Scientist: A phenylalanine stands out on a helix of our target, bacterial archease, with glutamates and threonines nearby. We begin with a 93-residue helical minibinder.

The target is: MDERRHRYKQIEHTADAGIQVFGATLGELFENAAFGLFDIIGDLERVEAGLERAVSVTATDLEALLVAWLSELNFLFQTEREIYNEFRVTRIDQAELSAVVGGEKLDLSRHEIYTEVKAVTYHQLYVKQTAAGWEAQVIFDL

The starting binder is: RFSREERIELIIDFYREFRDAMNRGASDADMREMFDDIEPIFREAYPGNPEVQAAFDGVRPEYERFRNGEISSREFYDFLREFGSFLLRIIRQ

The two are predicted to dock like this:
């Protein structure tokens, strides 16, 4: 599906998974990064967004903020047993992010899970502004 | 004494409750009590594991900063999330 390619693309990595992420705004960049994370985890076409959850994270710079954002969502997947397919950043600057995410309780009879993400890493991590907007790269430990 | 599933539930239940309390604006005293109540239970669930004991030793200074008002409950939660992720990884091995 072409819709995913404007949000992110997967990059080759030996034992791990990586994504390169794009957005016209910083908020869209972080939304698309979250989508990329969950698209690696499972089949989001089977997720029916029936619940919403407010999420807030803080960090010292944009790269650390991206790691905090994705790490919190991955931890919510692990501890709340919730899988998300909708992400709406409501506030973001270089130090903090607030968002509302949409999804549902994990139900293995309906949801297909491809992998678990052990960690969001700092390896080859960047967040940079481009002529078209914003670009980032993040590597996940599987 | 704790089964693998019981250890997983312990982590999940604590973080769900801690996160919920933090998000509804519970006092720092209430948040401190939640951690104080669960810490000995976590140590009992992982007896004799030197990596877990070292991780608790690493958490103690940040907990003292939270207790002393040097960092917020959200800042402490962000740090504590890394500890929870570590525990979950250990259980899977």
């Amino acid at each position: 599906m072409d819709e995913r390619r404007h949000r992110y693309k997967q990059i080759e990595h030996t034992a791990d998974a990586g994504i390169q992420v794009f957005g016209a705004t910083l908020g869209e960049l972080f939304e698309n990064a979250a989508f990329g994370l969950f698209d690696i985890i499972g089949d989001l076409e089977r997720v029916e967004a029936g619940l919403e959850r407010a999420v807030s994270v803080t960090a010292t710079d944009l790269e650390a903020l991206l790691v905090a954002w994705l790490s919190e969502l991955n931890f919510l997947f692990q501890t709340e047993r919730e899988i998300y397919n909708e992400f709406r950043v409501t506030r973001i600057d270089q130090a903090e992010l607030s968002a509302v995410v949409g999804g549902e309780k994990l139900d293995l009879s309906r949801h297909e899970i491809y992998t678990e993400v052990k960690a969001v890493t700092y390896h080859q991590l960047y967040v940079k502004q481009t002529a078209a907007g914003w670009e980032a790269q993040v590597i996940f430990d599987l | 004494r704790f089964s693998r599933e019981e250890r997983i539930e312990l982590i999940i239940d604590f973080y769900r409750e801690f996160r919920d309390a933090m998000n509804r604006g519970a006092s720092d005293a209430d948040m401190r009590e939640m951690f104080d109540d669960i810490e000995p239970i976590f140590r009992e669930a992982y007896p004799g594991n030197p990596e877990v004991q070292a991780a608790f030793d690493g958490v103690r200074p940040e907990y003292e900063r939270f207790r002393n008002g040097e960092i917020s409950s959200r800042e402490f939660y962000d740090f504590l999330r890394e500890f929870g992720s570590f525990l979950l990884r250990i259980i899977r091995q």

How does it sit?

Colleague: The binder's first and fourth helices lie across the target helix carrying Glu72, Phe75, Thr79 and Glu80, and reach a neighbouring strand at Ser56 and Thr58. All structures and effects here come from computation, with nothing measured experimentally. Each candidate is compared with the template, the best design so far.

Scientist: What happens with I8E and Y77F, in the binder's first and fourth helices?

Colleague: They are predicted to impair binding severely. Binder Tyr77 rests against the target's Glu72 and hydrogen-bonds to it, while Ile8 has little involvement. Phenylalanine lacks the hydroxyl for that bond, but the candidate has no reliable placement, and either replacement could be responsible.

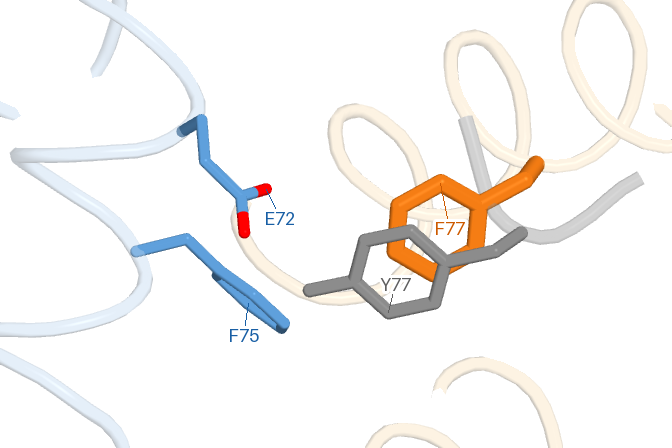
Y77F near the target's Glu72 and Phe75, with the old side chain gray, the new one orange and target residues blue. Throughout, dashed lines are the polar contacts of just the one model drawn; only those that persist from model to model count as bonds in the text.

Scientist: And R81V, in the fourth helix?

Colleague: A large impairment of binding is predicted, with no dependable bound structure. Binder Arg81 lies along the target's Ser71, Glu72 and Phe75 and forms a salt bridge with Glu72. Short, uncharged valine presumably supplies neither the reach nor the charge pairing.

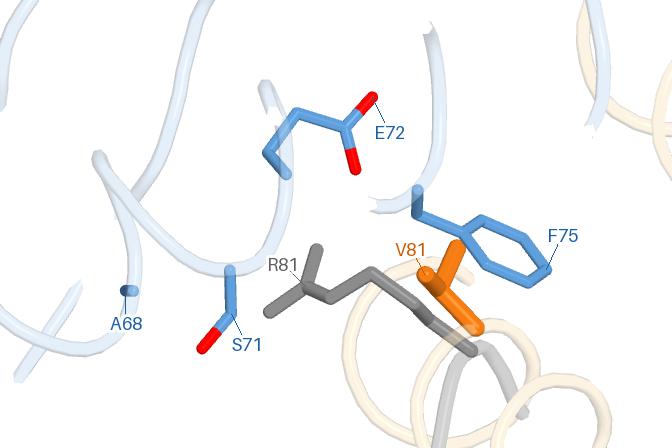
R81V laid onto the earlier pose, with target Ala68, Ser71, Glu72 and Phe75.

Scientist: How about R16A with G84A?

Colleague: Predicted binding is greatly impaired. Binder Arg16, in the first helix, pairs with the target's Glu80 and hydrogen-bonds to the Thr79 backbone, which an alanine side chain cannot do. Binder Gly84 only grazes the target's Phe75. With no convincing complex, their effects cannot be separated.

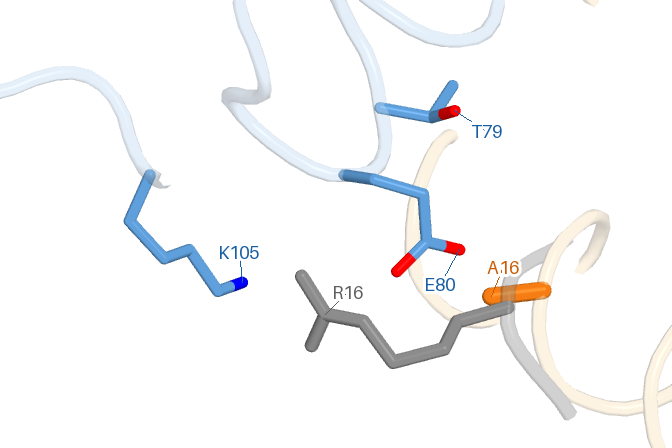
R16A with target Thr79, Glu80 and Lys105.

Scientist: Next come R74E and R81F, both in the fourth helix.

Colleague: That pair is expected to impair binding badly, leaving the docking uncertain. Binder Arg74 loses the group that donates a hydrogen bond to the target's Ser56 backbone. Phenylalanine at binder position 81 offers bulk but no charge for the target's Glu72, which could be enough to explain it.

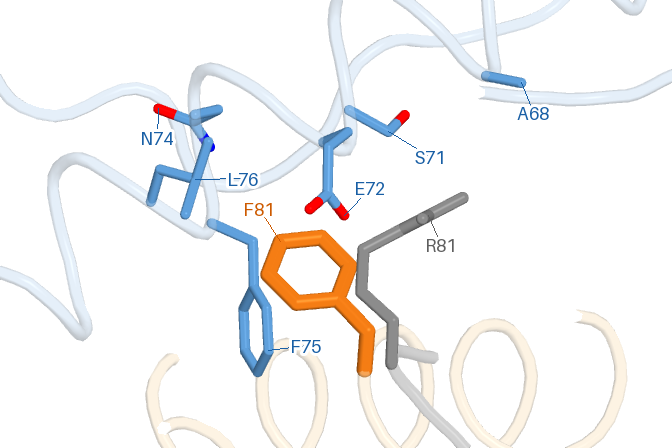
R81F laid onto the earlier pose, with target Ala68, Ser71, Glu72, Asn74, Phe75 and Leu76.

Scientist: What about N23Q in the first helix and Y46F in a loop?

Colleague: These are predicted to improve binding, so the candidate becomes the template. Neither original residue keeps a contact with the target. The longer binder Gln23 just reaches the target's Ala54, and Phe46 stays out of the interface. So small a difference in contacts does not explain the gain.

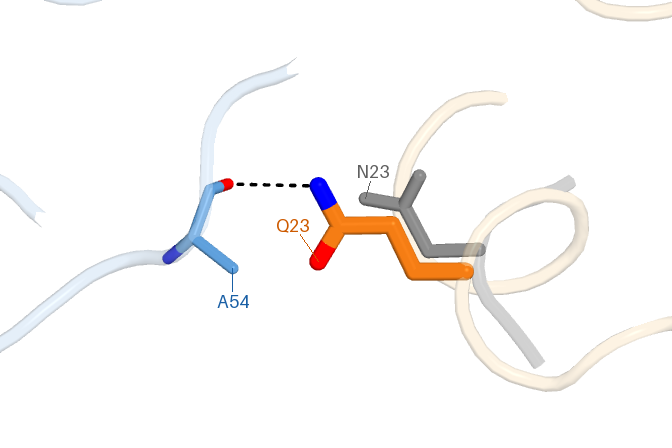
N23Q with target Ala54.

Scientist: Then R16G with R81A?

Colleague: Binding is predicted to be heavily impaired, and no trustworthy arrangement emerges. The binder gives up the arginines that pair with the target's Glu80 and Glu72. Glycine also tends to loosen a helix, which may add to the cost.

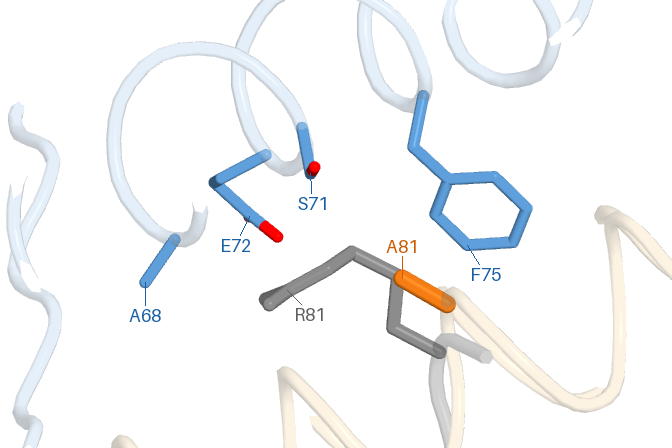
R81A laid onto the earlier pose, with target Ala68, Ser71, Glu72 and Phe75.

Scientist: What does D78N do in the fourth helix?

Colleague: It improves predicted binding and joins the template. Binder Asp78 hydrogen-bonds to the target's Thr58, and Asn78 bonds to that residue's backbone. The neutral amide can donate a hydrogen bond as well as accept one, which may suit the strand better. The gain comes even though binder Arg74 stops leaning on the target's Ser56.

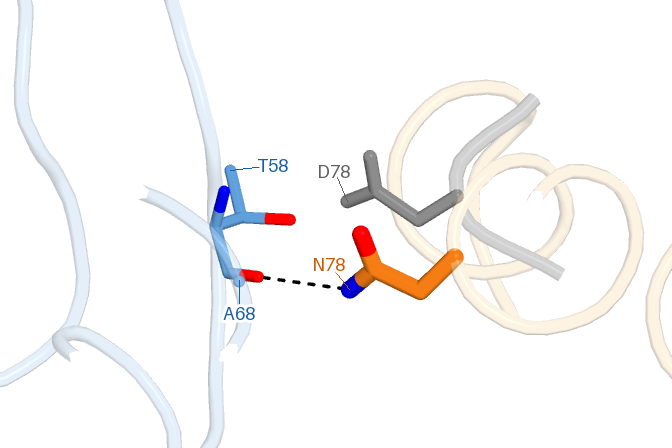
D78N with target Thr58 and Ala68.

Scientist: And M31I, in the second helix, with G84A?

Colleague: The prediction is that they impair binding sharply. Binder position 31 stays clear of the target. Binder Ala84 presses against the target's Phe75 where glycine only brushed it, Ser85 joins it there, and Tyr15 gains a hydrogen bond to the target's Glu72. Binder Arg19, however, comes near the target's similarly charged Arg53. These contacts do not readily account for so large a loss.

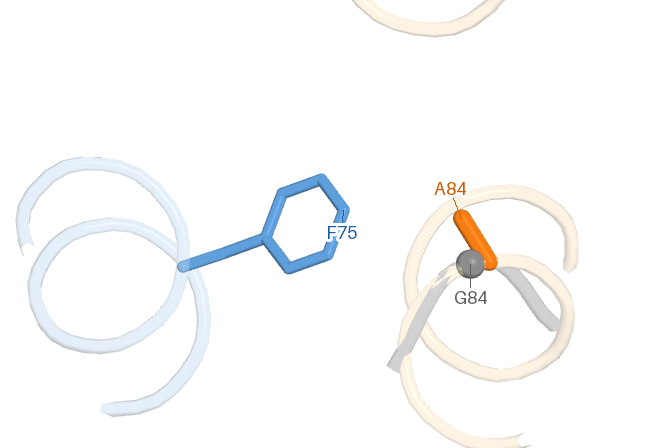
G84A with target Phe75.

Scientist: How do Y15H and E75I fare?

Colleague: Together they should improve binding, by prediction, and both enter the template. Binder His15 keeps the tyrosine's contact with the target's Phe75. Binder Glu75 hardly reaches the target's Thr58, whereas Ile75 settles against Thr58 and Ala59. Covering their methyl groups is a plausible benefit, though neither replacement is tested alone. Meanwhile binder Arg19 leaves the target's Leu76 and nears Arg53, and binder Arg92 loses its salt bridge to the target's Glu116.

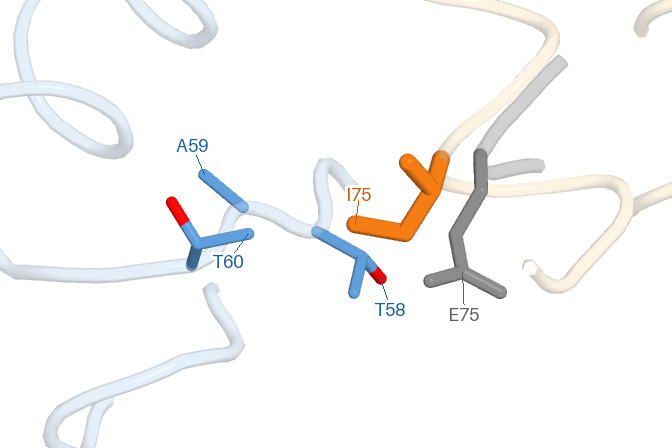
E75I with target Thr58, Ala59 and Thr60.

Scientist: What follows from I75L with R81A?

Colleague: A steep impairment of predicted binding, without a credible complex. Leucine might fit the target's Thr58 and Ala59 differently from isoleucine. But binder Arg81 and its bridge to the target's Glu72 are also gone, so this says little about leucine.

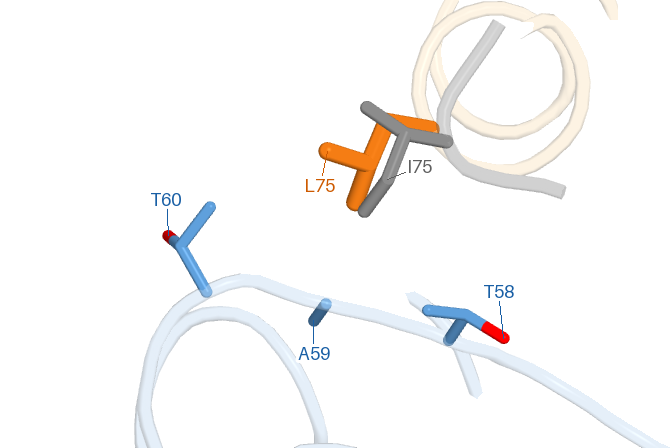
I75L with target Thr58, Ala59 and Thr60.

Scientist: And P47G, in a binder loop?

Colleague: Predicted binding is essentially unchanged, and the template stays. Neither proline nor glycine there holds any contact with the target, so the extra flexibility seems to matter little.

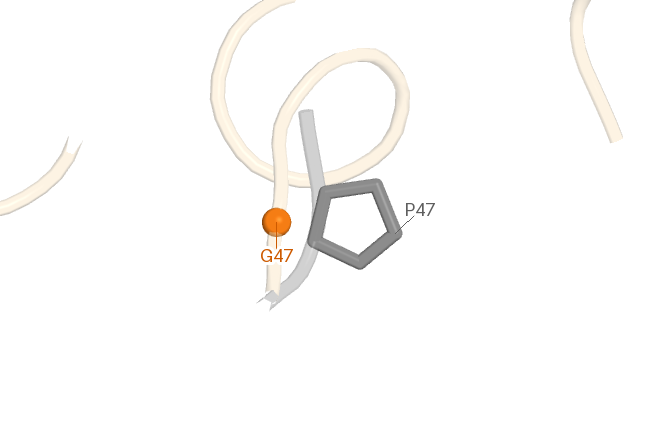
P47G, with no target residue close enough to be drawn.

Scientist: What about S72K, also in a loop, with R74G?

Colleague: They leave binding about level in the prediction and are not kept. Binder position 72 remains away from the target. In this template, binder Arg74 hydrogen-bonds to the target's Ser56 and rests on Thr58, while glycine merely skims Thr58. Those arginine contacts appear dispensable, at least alongside Lys72.

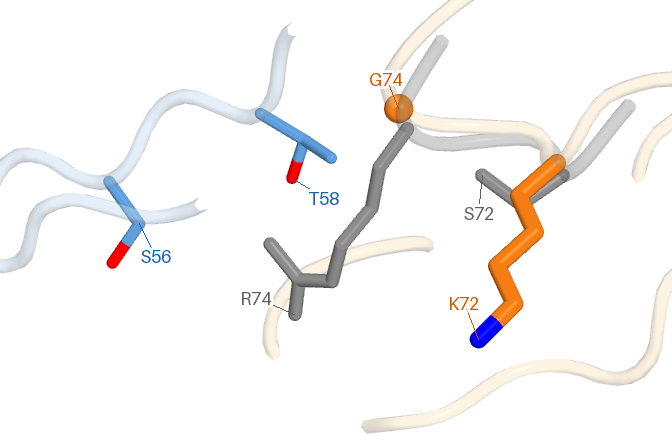
R74G and S72K with target Ser56 and Thr58.

Scientist: Next are I12L and R19K, both in the first helix.

Colleague: They are predicted to impair binding strongly. In the template, binder Ile12 sits against the target's Thr79, and Arg19 bridges to Glu72 and Glu80. The candidate shifts position, neither new residue holds a contact, and binder Tyr77 lets go of the target's Glu72. Similar chemistry may not suffice here: leucine branches differently, and lysine lacks arginine's broad, forked tip.

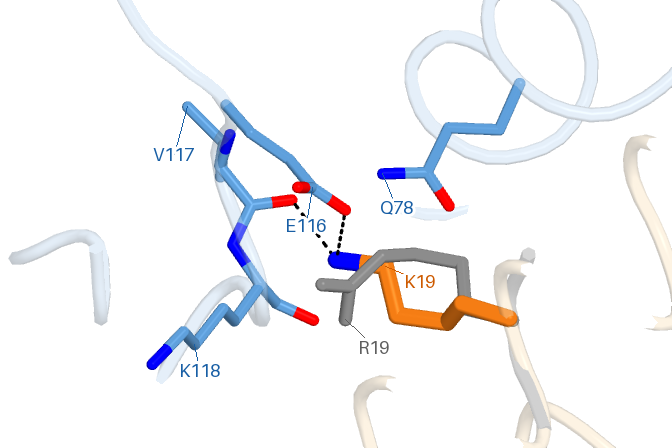
R19K with the old binder laid onto the new pose, and target Gln78, Glu116, Val117 and Lys118.

Scientist: What is the effect of H15R?

Colleague: Expected binding is drastically impaired, and the binder has no clear placement. Both tyrosine and histidine at binder position 15 set a ring against the target's Phe75. A long, flexible, charged arginine is probably a poor substitute for that ring.

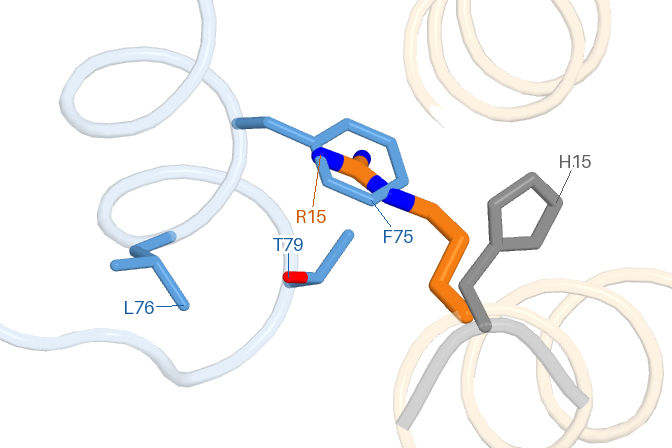
H15R laid onto the earlier pose, with target Phe75, Leu76 and Thr79.

Scientist: And R16E with Y77M?

Colleague: These impair predicted binding by a wide margin. Binder Glu16 puts a negative charge beside the target's Glu80, where arginine made a salt bridge, and binder Arg19 loses its bridge to Glu80 too. Binder Met77 scarcely meets the target's Glu72, which tyrosine covered and hydrogen-bonded. Weakened contacts at both glutamates probably contribute.

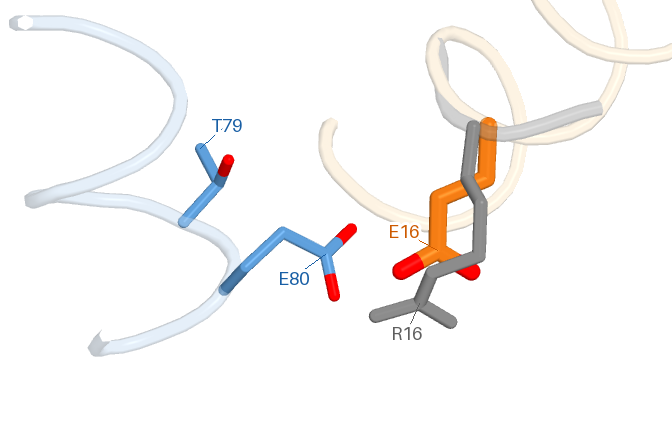
R16E with target Thr79 and Glu80.

Scientist: How does S85R do in the fourth helix?

Colleague: It is predicted to impair binding greatly, with no well-defined complex. Binder Ser85 tucks against the target's Phe75. Arginine may be too large for that space, and its charge may be unwelcome near the target's Lys118.

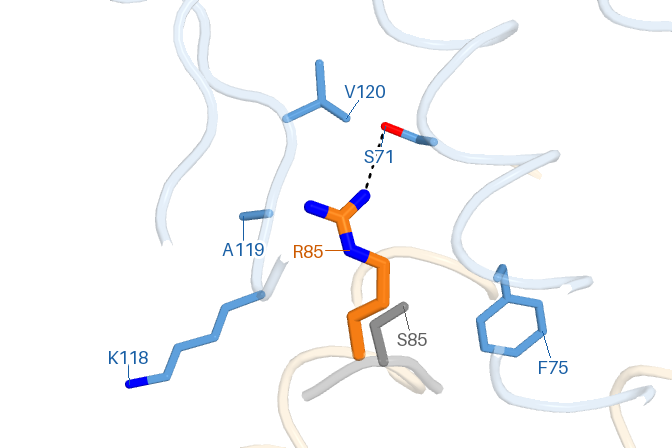
S85R with target Ser71, Phe75, Lys118, Ala119 and Val120.

Scientist: What about N68R in the third helix and L88I in the fourth?

Colleague: No real change in binding is predicted, so the template stands. Binder position 68 is outside the interface either way. Binder Ile88, like leucine, only lightly touches the target's Phe75 and Thr79, so its exact shape probably counts for little.

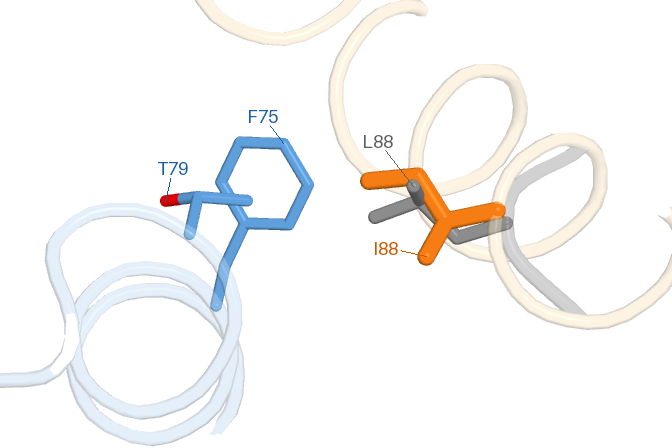
L88I with target Phe75 and Thr79.

Scientist: And R81E with R89G?

Colleague: Predicted binding is severely impaired, and the binder cannot be placed with confidence. Binder Glu81 would face the target's Glu72 with the same charge. Glycine also removes the binder's Arg89 side chain, which lies along the target's Lys118 and hydrogen-bonds to its backbone. The cost of that second loss alone is unknown.

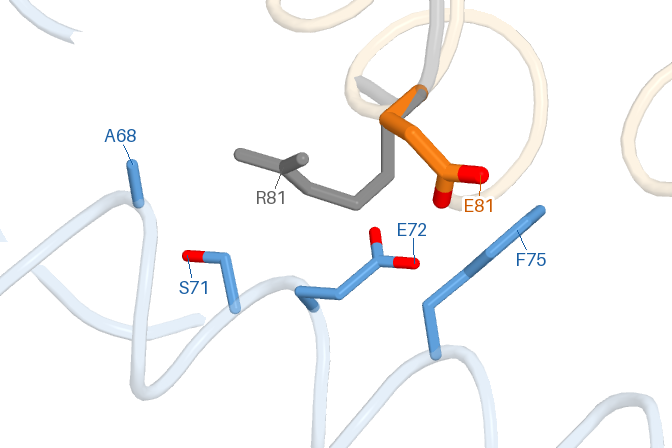
R81E laid onto the earlier pose, with target Ala68, Ser71, Glu72 and Phe75.

Scientist: Which design comes out best overall?

Colleague: The template carrying Y15H, N23Q, Y46F, E75I and D78N. Its predicted binding is much improved over the start, and its interface is modelled with confidence.

Its sequence is: RFSREERIELIIDFHREFRDAMQRGASDADMREMFDDIEPIFREAFPGNPEVQAAFDGVRPEYERFRNGEISSRIFYNFLREFGSFLLRIIRQ

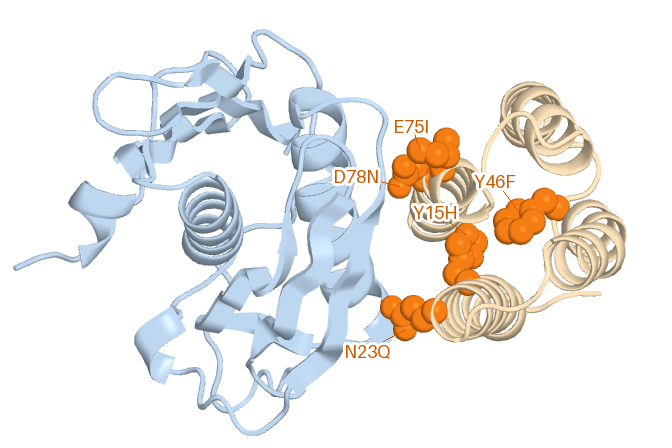
The final complex, with the target pale blue, the binder pale orange and side chains that differ from the start as orange spheres.

Scientist: So what does this target want from a binder?

Colleague: The predictions favor arginine at binder position 81, spanning the target's Ser71, Glu72 and Phe75. Every candidate replacing it fares far worse, including the one that changes nothing else. Around the target's Phe75, they favor a ring at binder position 15 and a small residue at 85, with arginine avoided at both.

They also favor keeping binder Arg16, Arg19 and Tyr77 toward the target's Glu72 and Glu80, Ile12 against Thr79, Arg89 along Lys118, and Gly84 beside Phase75's ring, meaning the target's Phe75, though all that evidence comes from paired replacements. Near the target's Thr58 and Ala59, the preference is for a neutral amide at binder position 78 and probably a hydrophobic side chain at 75. Binder positions 47, 68, 72, 74 and 88 appear more forgiving. Facing the target's glutamates, the predictions argue against shortening the binder's arginines or reversing their charge.